Client: What is the target, and where does the nanobody sit on it?

Consultant: It is an ATP synthase F1 complex delta/epsilon subunit N-terminal domain-containing protein from unclassified Candidatus Saccharibacteria, possibly just one domain of it. The site combines strands bearing two phenylalanines and an aspartate, a positively charged loop, and the N-terminal tail.

Client: Here is the target sequence: MRPTKTIGVKIYSPSKVYFDGQALTFSAVNDTGPFDILPRHKNFMSLLRPCNIRIRKPDNLEFVLPISRGVLHVKQDKVTVFLDI

And the starting nanobody, numbered sequentially along its chain: QVQLVESGGGSVQAGGSLRLSCVASGDISGINIVGWFRQAPGKEREGVAALAIDVDKTYYADSVKGRFTVSLDNAKNTVYLQMNSLKPEDTALYYCAATEYSGVNLLAEEEYDYWGQGTQVTVSA

Predicted structure:
Amino acid sequence: MRPTKTIGVKIYSPSKVYFDGQALTFSAVNDTGPFDILPRHKNFMSLLRPCNIRIRKPDNLEFVLPISRGVLHVKQDKVTVFLDI
Amino acid sequence: QVQLVESGGGSVQAGGSLRLSCVASGDISGINIVGWFRQAPGKEREGVAALAIDVDKTYYADSVKGRFTVSLDNAKNTVYLQMNSLKPEDTALYYCAATEYSGVNLLAEEEYDYWGQGTQVTVSA
């Protein structure tokens, strides 16, 4: 099996972990519009707008989480989203 | 070091097609993102299409969606831009660009470390 580049994604609020796993891509929306986080992404922080977070998993199935707002942090192939529920 | 060489430019009448090639050589094992850019006379260089190799995902400027297609031939280390239904406003110098690490806007030229010298595309009415 060929190695597949992935990113680690954790999405949580003070009370709950909504996702914690590996992903091929992470998609969301900020004030500039829709965007993707891919493997080997530069460091990045952003406030998220209301959107459906979409995560394409290594099995090519999709995880979808509707959110109202959150804070995104990307570093060293790790994506962390803190939700304000 | 990465070298990128574009070819396939030329003159064509509106409605025609061209396929651009970008051959990569040198230390290309780390290249993750390849983009196509264009610059018309007197205008800023703009992103046209991009391919994220690791995840096999493509991105297109709205002005070319449905007309242009980016693809990769791994065996030849070559990225293609198929341009169909060409319009006079597609006239520009077309550049291939590549990088290892992506940012959020793969059609932004500042995301790219390596650049070719360009190939001219001219579309007459």
């Amino acid at each position: 099996m060929r190695p597949t580049k992935t990113i680690g994604v954790k999405i949580y609020s003070p009370s709950k972990v909504y996702f914690d796993g590996q992903a091929l891509t992470f998609s969301a929306v900020n004030d500039t519009g829709p965007f993707d986080i891919l493997p080997r992404h530069k460091n990045f922080m952003s406030l998220l707008r209301p959107c459906n977070i979409r995560i394409r998993k290594p099995d090519n199935l999709e995880f979808v989480l509707p959110i109202s707002r959150g804070v995104l942090h990307v570093k060293q192939d790790k994506v962390t989203v803190f939700l304000d529920i | 070091q990465v070298q990128l060489v574009e070819s396939g430019g030329g003159s064509v009448q509106a409605g025609g097609s061209l396929r651009l090639s970008c051959v990569a050589s040198g230390d290309i094992s780390g290249i993750n993102i390849v983009g196509w850019f264009r610059q018309a006379p007197g205008k800023e260089r703009e992103g046209v299409a991009a391919l994220a190799i690791d995840v096999d995902k493509t991105y297109y400027a709205d002005s070319v969606k449905g007309r242009f297609t980016v693809s990769l031939d791994n065996a030849k280390n070559t990225v293609y831009l198929q341009m169909n239904s060409l319009k006079p406003e597609d006239t520009a110098l077309y550049y291939c660009a590549a990088t290892e690490y992506s940012g959020v806007n793969l059609l932004a030229e500042e995301e790219y470390d390596y650049w070719g010298q360009g190939t001219q595309v001219t579309v007459s009415a």

Consultant: All structures and binding outcomes here are a model's predictions, with no assay behind them. Each trial alters the incumbent, the best design so far, and is judged against it.

Client: The first swap is E to Y at position 100, in CDR3, where the glutamate forms a salt bridge with target R40. What happens?

Consultant: Computed binding goes down, so E100 stays. The tyrosine only grazes R40, and its neutral ring probably offers too little to replace the charge pairing.

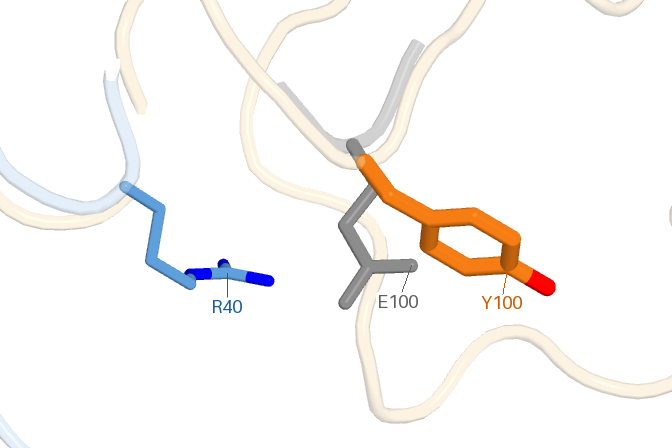
E to Y at position 100 beside target R40, with the old side chain gray, the new one orange and target residues blue. Here and below, any dashes link polar atoms that lie close in one sampled model; the text counts only contacts that most of the models share.

Client: What about S to Q at position 102 with G to S at position 103? The serine makes backbone-to-backbone hydrogen bonds with target R40 and K42, and the glycine's backbone bonds to target H41.

Consultant: The pair is predicted to diminish binding sharply and is dropped. Neither new residue can be placed reliably. Larger side chains may crowd the close backbone pairing, but neither swap can be blamed alone.

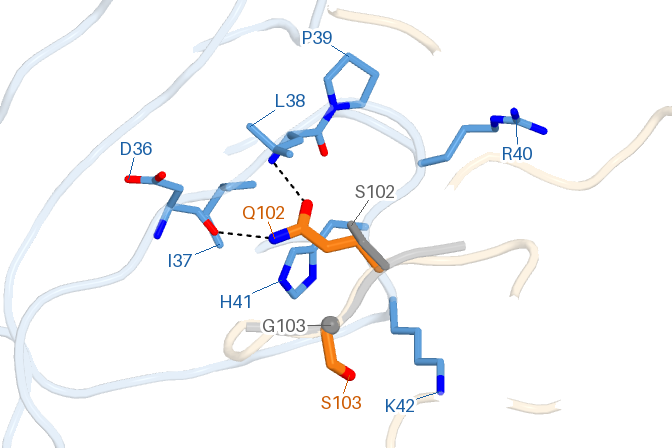
S to Q at position 102 and G to S at position 103, with target residues D36 through K42.

Client: And Y to I at position 101 with V to I at position 104? The tyrosine rests against target R40 and K42, the valine against target F35 and F44.

Consultant: Together they are predicted to improve binding, and both enter the incumbent. Binder I101 lies against K42, while I104 meets both phenylalanines. Binder S102 gains a hydrogen bond to R40's backbone, though E100 loses its salt bridge. Isoleucine may fill the aromatic patch better than valine, but the credit cannot be divided.

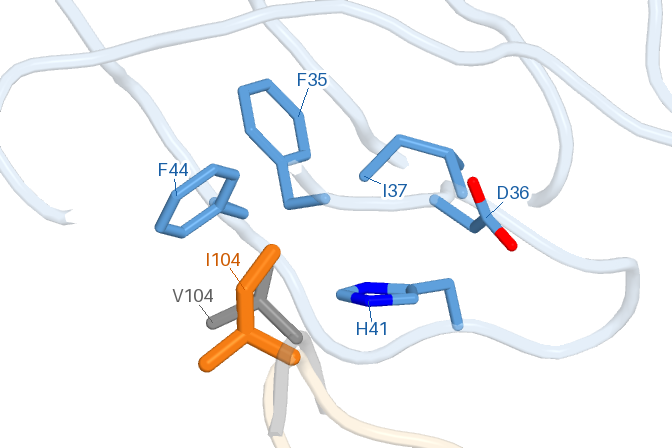
V to I at position 104, with target F35, H41 and F44.

Client: With binder I104 against those two rings, how does I to R at position 104 fare?

Consultant: It is predicted to impair binding. Arginine still reaches target F35 and F44, but its charged tip probably suits this hydrophobic patch poorly.

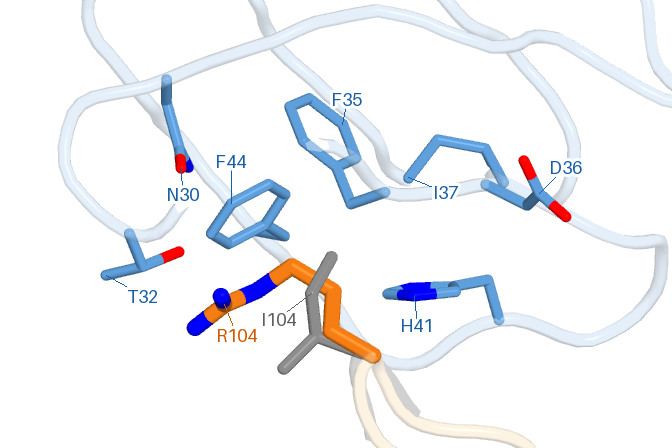
I to R at position 104, with target F35, D36 and F44.

Client: In CDR1, the backbone of S29 hydrogen-bonds to target R2. What does S to G at position 29 do?

Consultant: Computed binding is about level, so the incumbent stands. Glycine loses that bond and just brushes target P3, suggesting the bond contributes little.

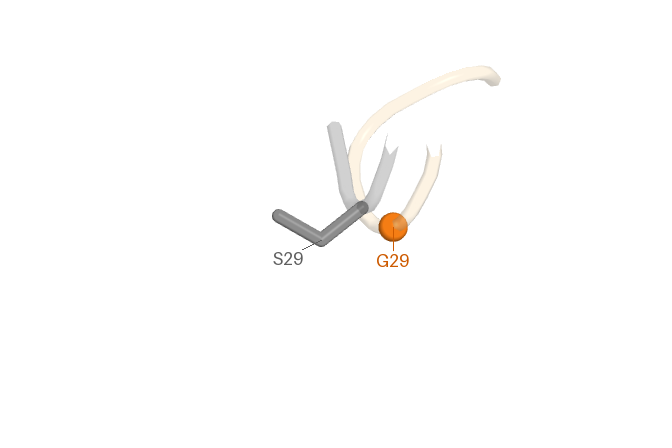
S to G at position 29, with no target residue near enough to draw.

Client: How about S to T at position 102? Besides its backbone pairing with target R40 and K42, the serine has that added bond to R40's backbone.

Consultant: Predicted binding hardly moves, and serine stays. Threonine retains the backbone pairing without the added bond, so the pairing seems the more important part.

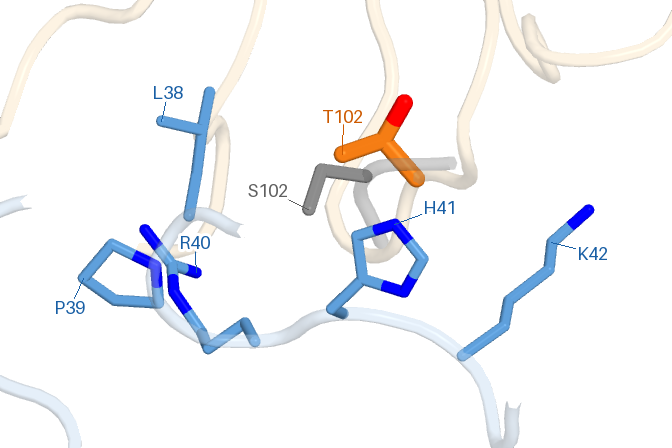
S to T at position 102, with target residues L38 through K42.

Client: In CDR2, K57 forms a salt bridge with target D36. What comes of K to R at position 57?

Consultant: Computed binding is essentially unchanged, so lysine remains. Arginine preserves the bridge but sits near the like charge of target R56, which may cancel any benefit.

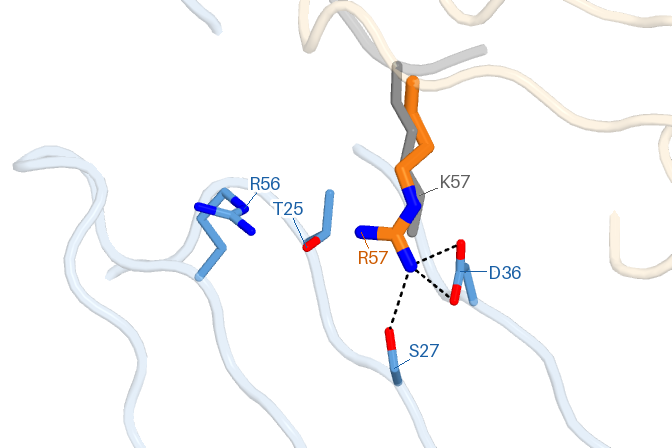
K to R at position 57, with target T25, S27, D36 and R56.

Client: And A to P at position 52, also in CDR2, where alanine scarcely reaches target L38?

Consultant: Binding is predicted to stay much the same, and the swap is not kept. Proline settles against L38, and binder I31 gains a backbone hydrogen bond to target R40. However, binder V55 loses its contact with target L24 and its backbone bond to target R56. The gains and losses plausibly balance.

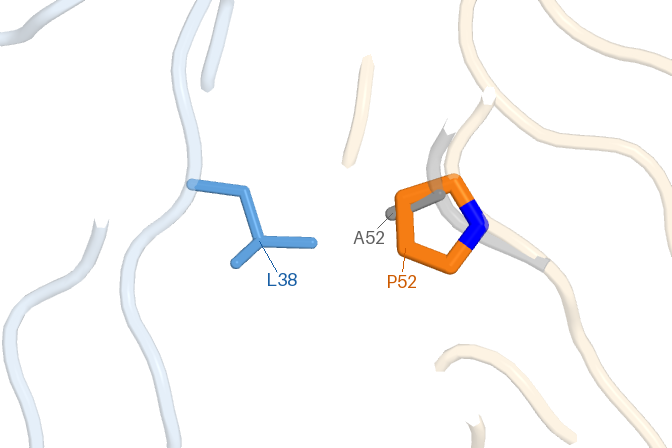
A to P at position 52, with target L38.

Client: What about S to Y at position 29, replacing the serine whose backbone bonds to target R2?

Consultant: Computed binding holds steady, leaving the incumbent in place. Tyrosine makes the same backbone bond, and its ring appears to add nothing useful.

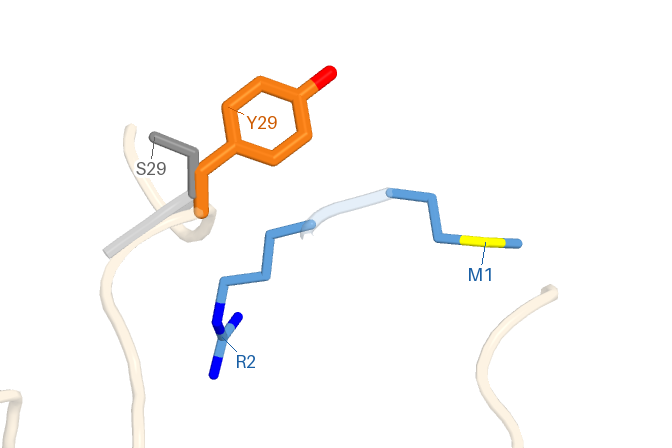
S to Y at position 29, with target M1 and R2.

Client: How does S to G at position 102 turn out, given the serine's hydrogen bonds to target R40 and K42?

Consultant: Computed binding goes down steeply, and the glycine has no dependable placement. Since threonine is tolerated, a small hydroxyl-bearing side chain may help hold this backbone in its pairing shape, whereas glycine leaves it too flexible.

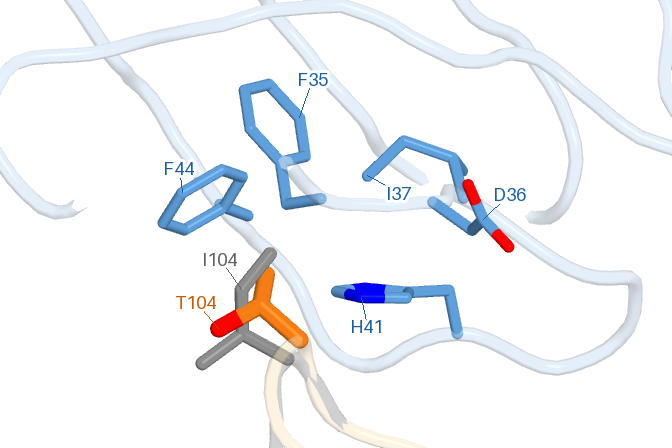
I to T at position 104, with target F35, H41 and F44.

Client: Before moving on, the order of trials puts I to T at position 104 just ahead of that glycine swap. Isoleucine covers target F35 and F44, so what happens there?

Consultant: Against the same incumbent, it is predicted to diminish binding. Threonine keeps F44 but loses F35, and is probably too small and polar to span both rings. Neither this swap nor the glycine is kept.

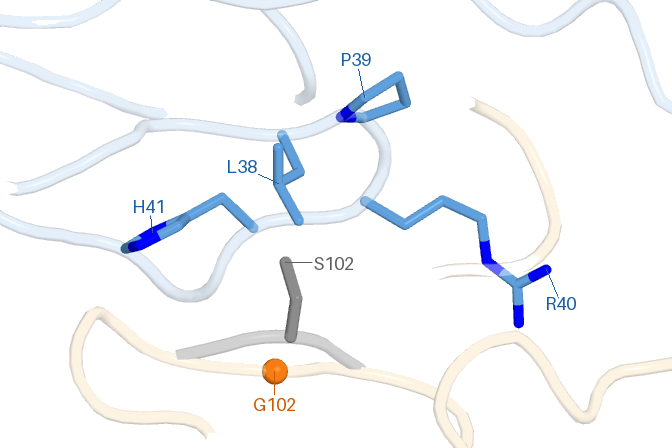
S to G at position 102, with target L38, P39, R40 and H41.

Client: And S to A at position 29, where the serine's backbone bonds to target R2?

Consultant: Predicted binding is about the same, so serine stays. Alanine keeps the bond. With glycine, tyrosine and alanine all tolerated, this side chain seems to matter little.

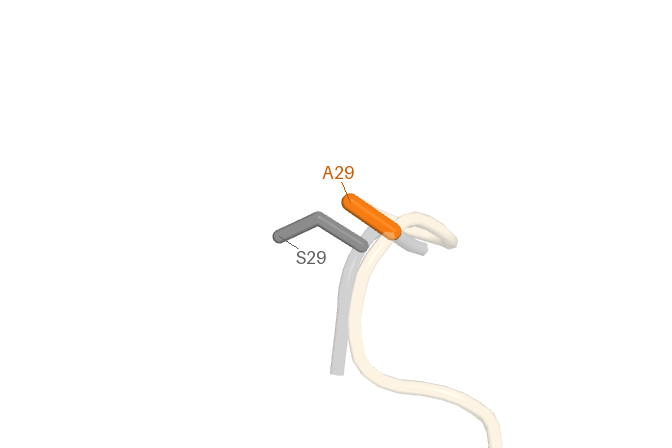
S to A at position 29, with no target residue near enough to draw.

Client: Binder I101 leans on target K42. What follows from I to E at position 101?

Consultant: Computed binding shows no clear change, and isoleucine remains. Glutamate lies along K42 without forming a salt bridge. Binder S102 gains a hydrogen bond to the backbone of target P39, while binder G103 loses its bond to target H41, perhaps an even trade.

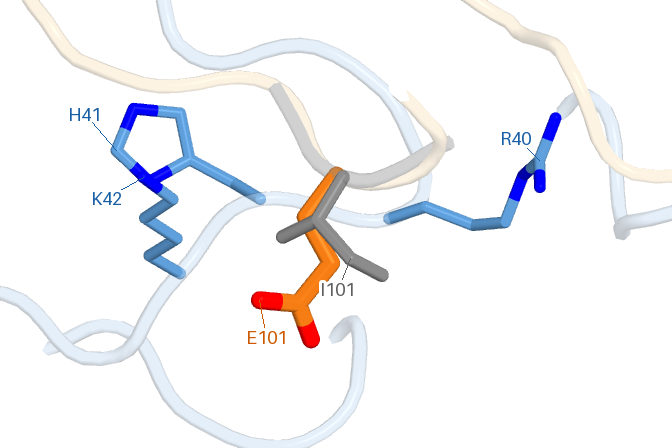
I to E at position 101, with target R40, H41 and K42.

Client: What of I to F at position 104, where isoleucine contacts target F35 and F44?

Consultant: The swap is predicted to impair binding. Phenylalanine touches both rings too, so the contacts alone do not explain it. A compact, branched side chain may simply fit better than a flat ring.

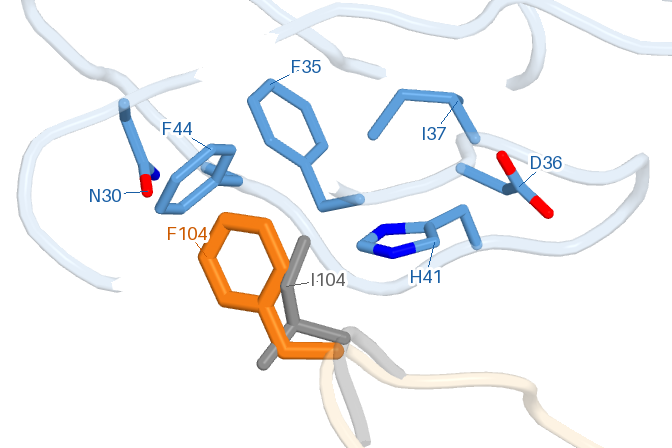
I to F at position 104, with target F35, I37 and F44.

Client: In CDR1, the backbone of I31 hydrogen-bonds to target R2. How does I to F at position 31 do?

Consultant: Computed binding goes up, making this the incumbent. The phenylalanine only skims target R2 and R40, but binder E100 gains a backbone bond to R40, and binder S102 bonds to the backbone of target P39. The benefit may be indirect, with the ring helping to seat CDR3.

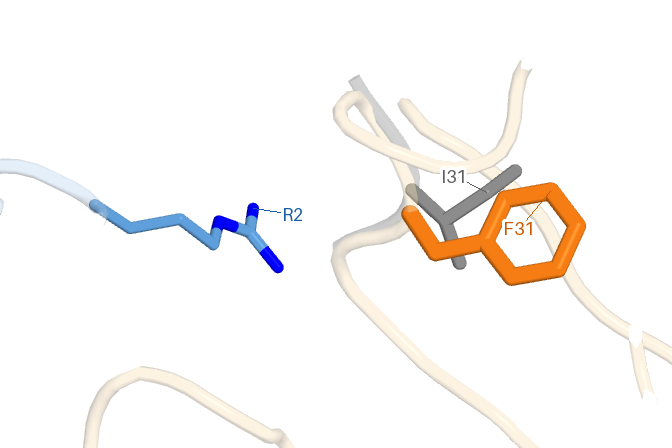
I to F at position 31, with target R2.

Client: And L to I at position 106, in CDR3, where leucine lightly touches target L38?

Consultant: This is predicted to boost binding and is carried forward. Isoleucine touches L38 just as lightly, but binder I104 gains a backbone hydrogen bond to target H41. Branching closer to the backbone may favor a better loop shape.

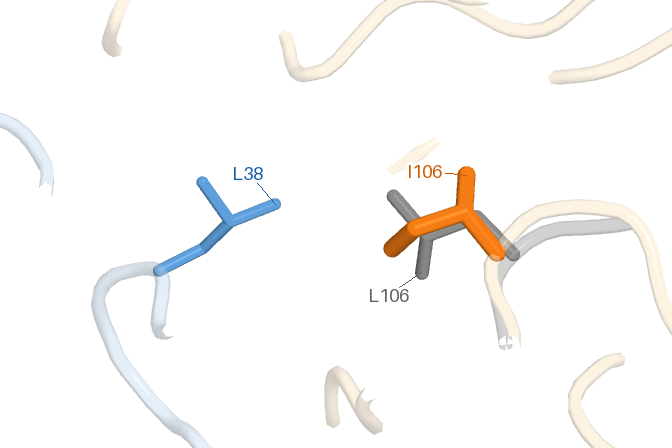
L to I at position 106, with target L38.

Client: In CDR1, N32 hydrogen-bonds to the backbone of target P39 and rests on target R40. What does N to R at position 32 bring?

Consultant: It is predicted to impair binding severely. Arginine still contacts R40, but loses the P39 bond and puts positive charge near target R2 and R40. Binder D54 also loses its salt bridge with R40. Charge repulsion is a likely cause.

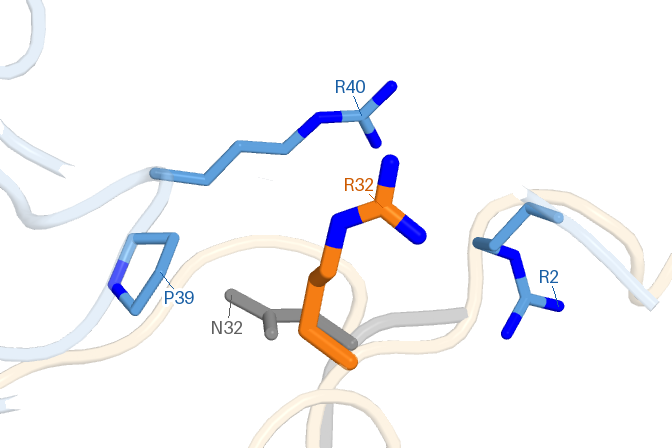
N to R at position 32, with target R2, P39 and R40.

Client: How about I to P at position 101, where isoleucine lies against target K42?

Consultant: Computed binding goes down by a large margin. Proline keeps the K42 contact, and binder F31 gains a backbone bond to target R40, but binder S102 loses its side-chain bonds to the backbones of target P39 and R40. Proline's rigid ring probably shifts its neighbor out of position.

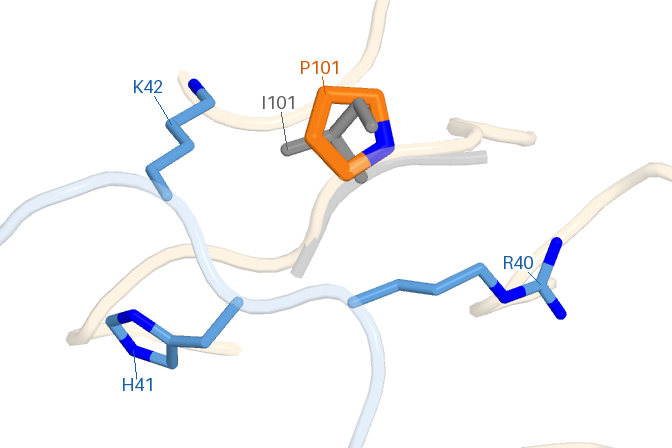
I to P at position 101, with target R40, H41 and K42.

Client: Which design comes out best overall?

Consultant: The one carrying I to F at position 31, Y to I at position 101, V to I at position 104 and L to I at position 106. It is predicted to bind far better than the start, with a confidently modelled interface.

Its sequence is: QVQLVESGGGSVQAGGSLRLSCVASGDISGFNIVGWFRQAPGKEREGVAALAIDVDKTYYADSVKGRFTVSLDNAKNTVYLQMNSLKPEDTALYYCAATEISGINILAEEEYDYWGQGTQVTVSA

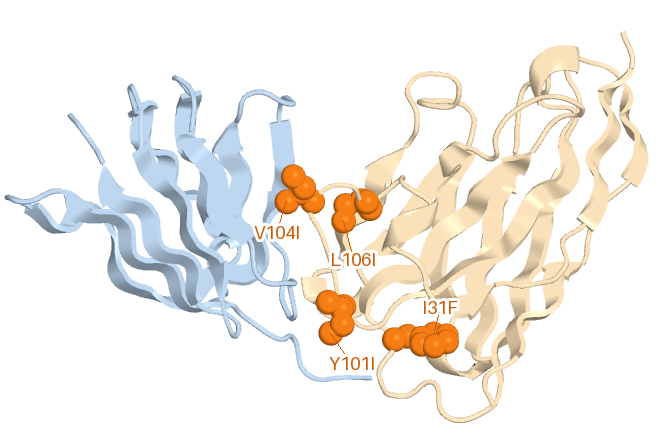
The whole final complex, with the target pale blue, the binder pale orange and side chains that differ from the start as orange spheres.

Client: So what does this target want from a binder?

Consultant: The predictions favor a CDR3 that pairs its backbone with target R40 and K42, using serine or threonine at 102. At 104 they favor isoleucine against target F35 and F44, over arginine, threonine or phenylalanine. Binder F31 and I106 appear to help indirectly, while position 29 is permissive.

Around that core, the modelled charges complement each other: binder D54 meets target R2 and R40, binder E111 meets target K42, and binder K57 meets target D36, supported by binder Y59. Binder V55 adds hydrophobic contact with target L24, T25 and P39. The predictions also favor keeping binder N32 and E100, and avoiding arginine at 32, tyrosine at 100, proline at 101, glycine at 102, and glutamine at 102 combined with serine at 103.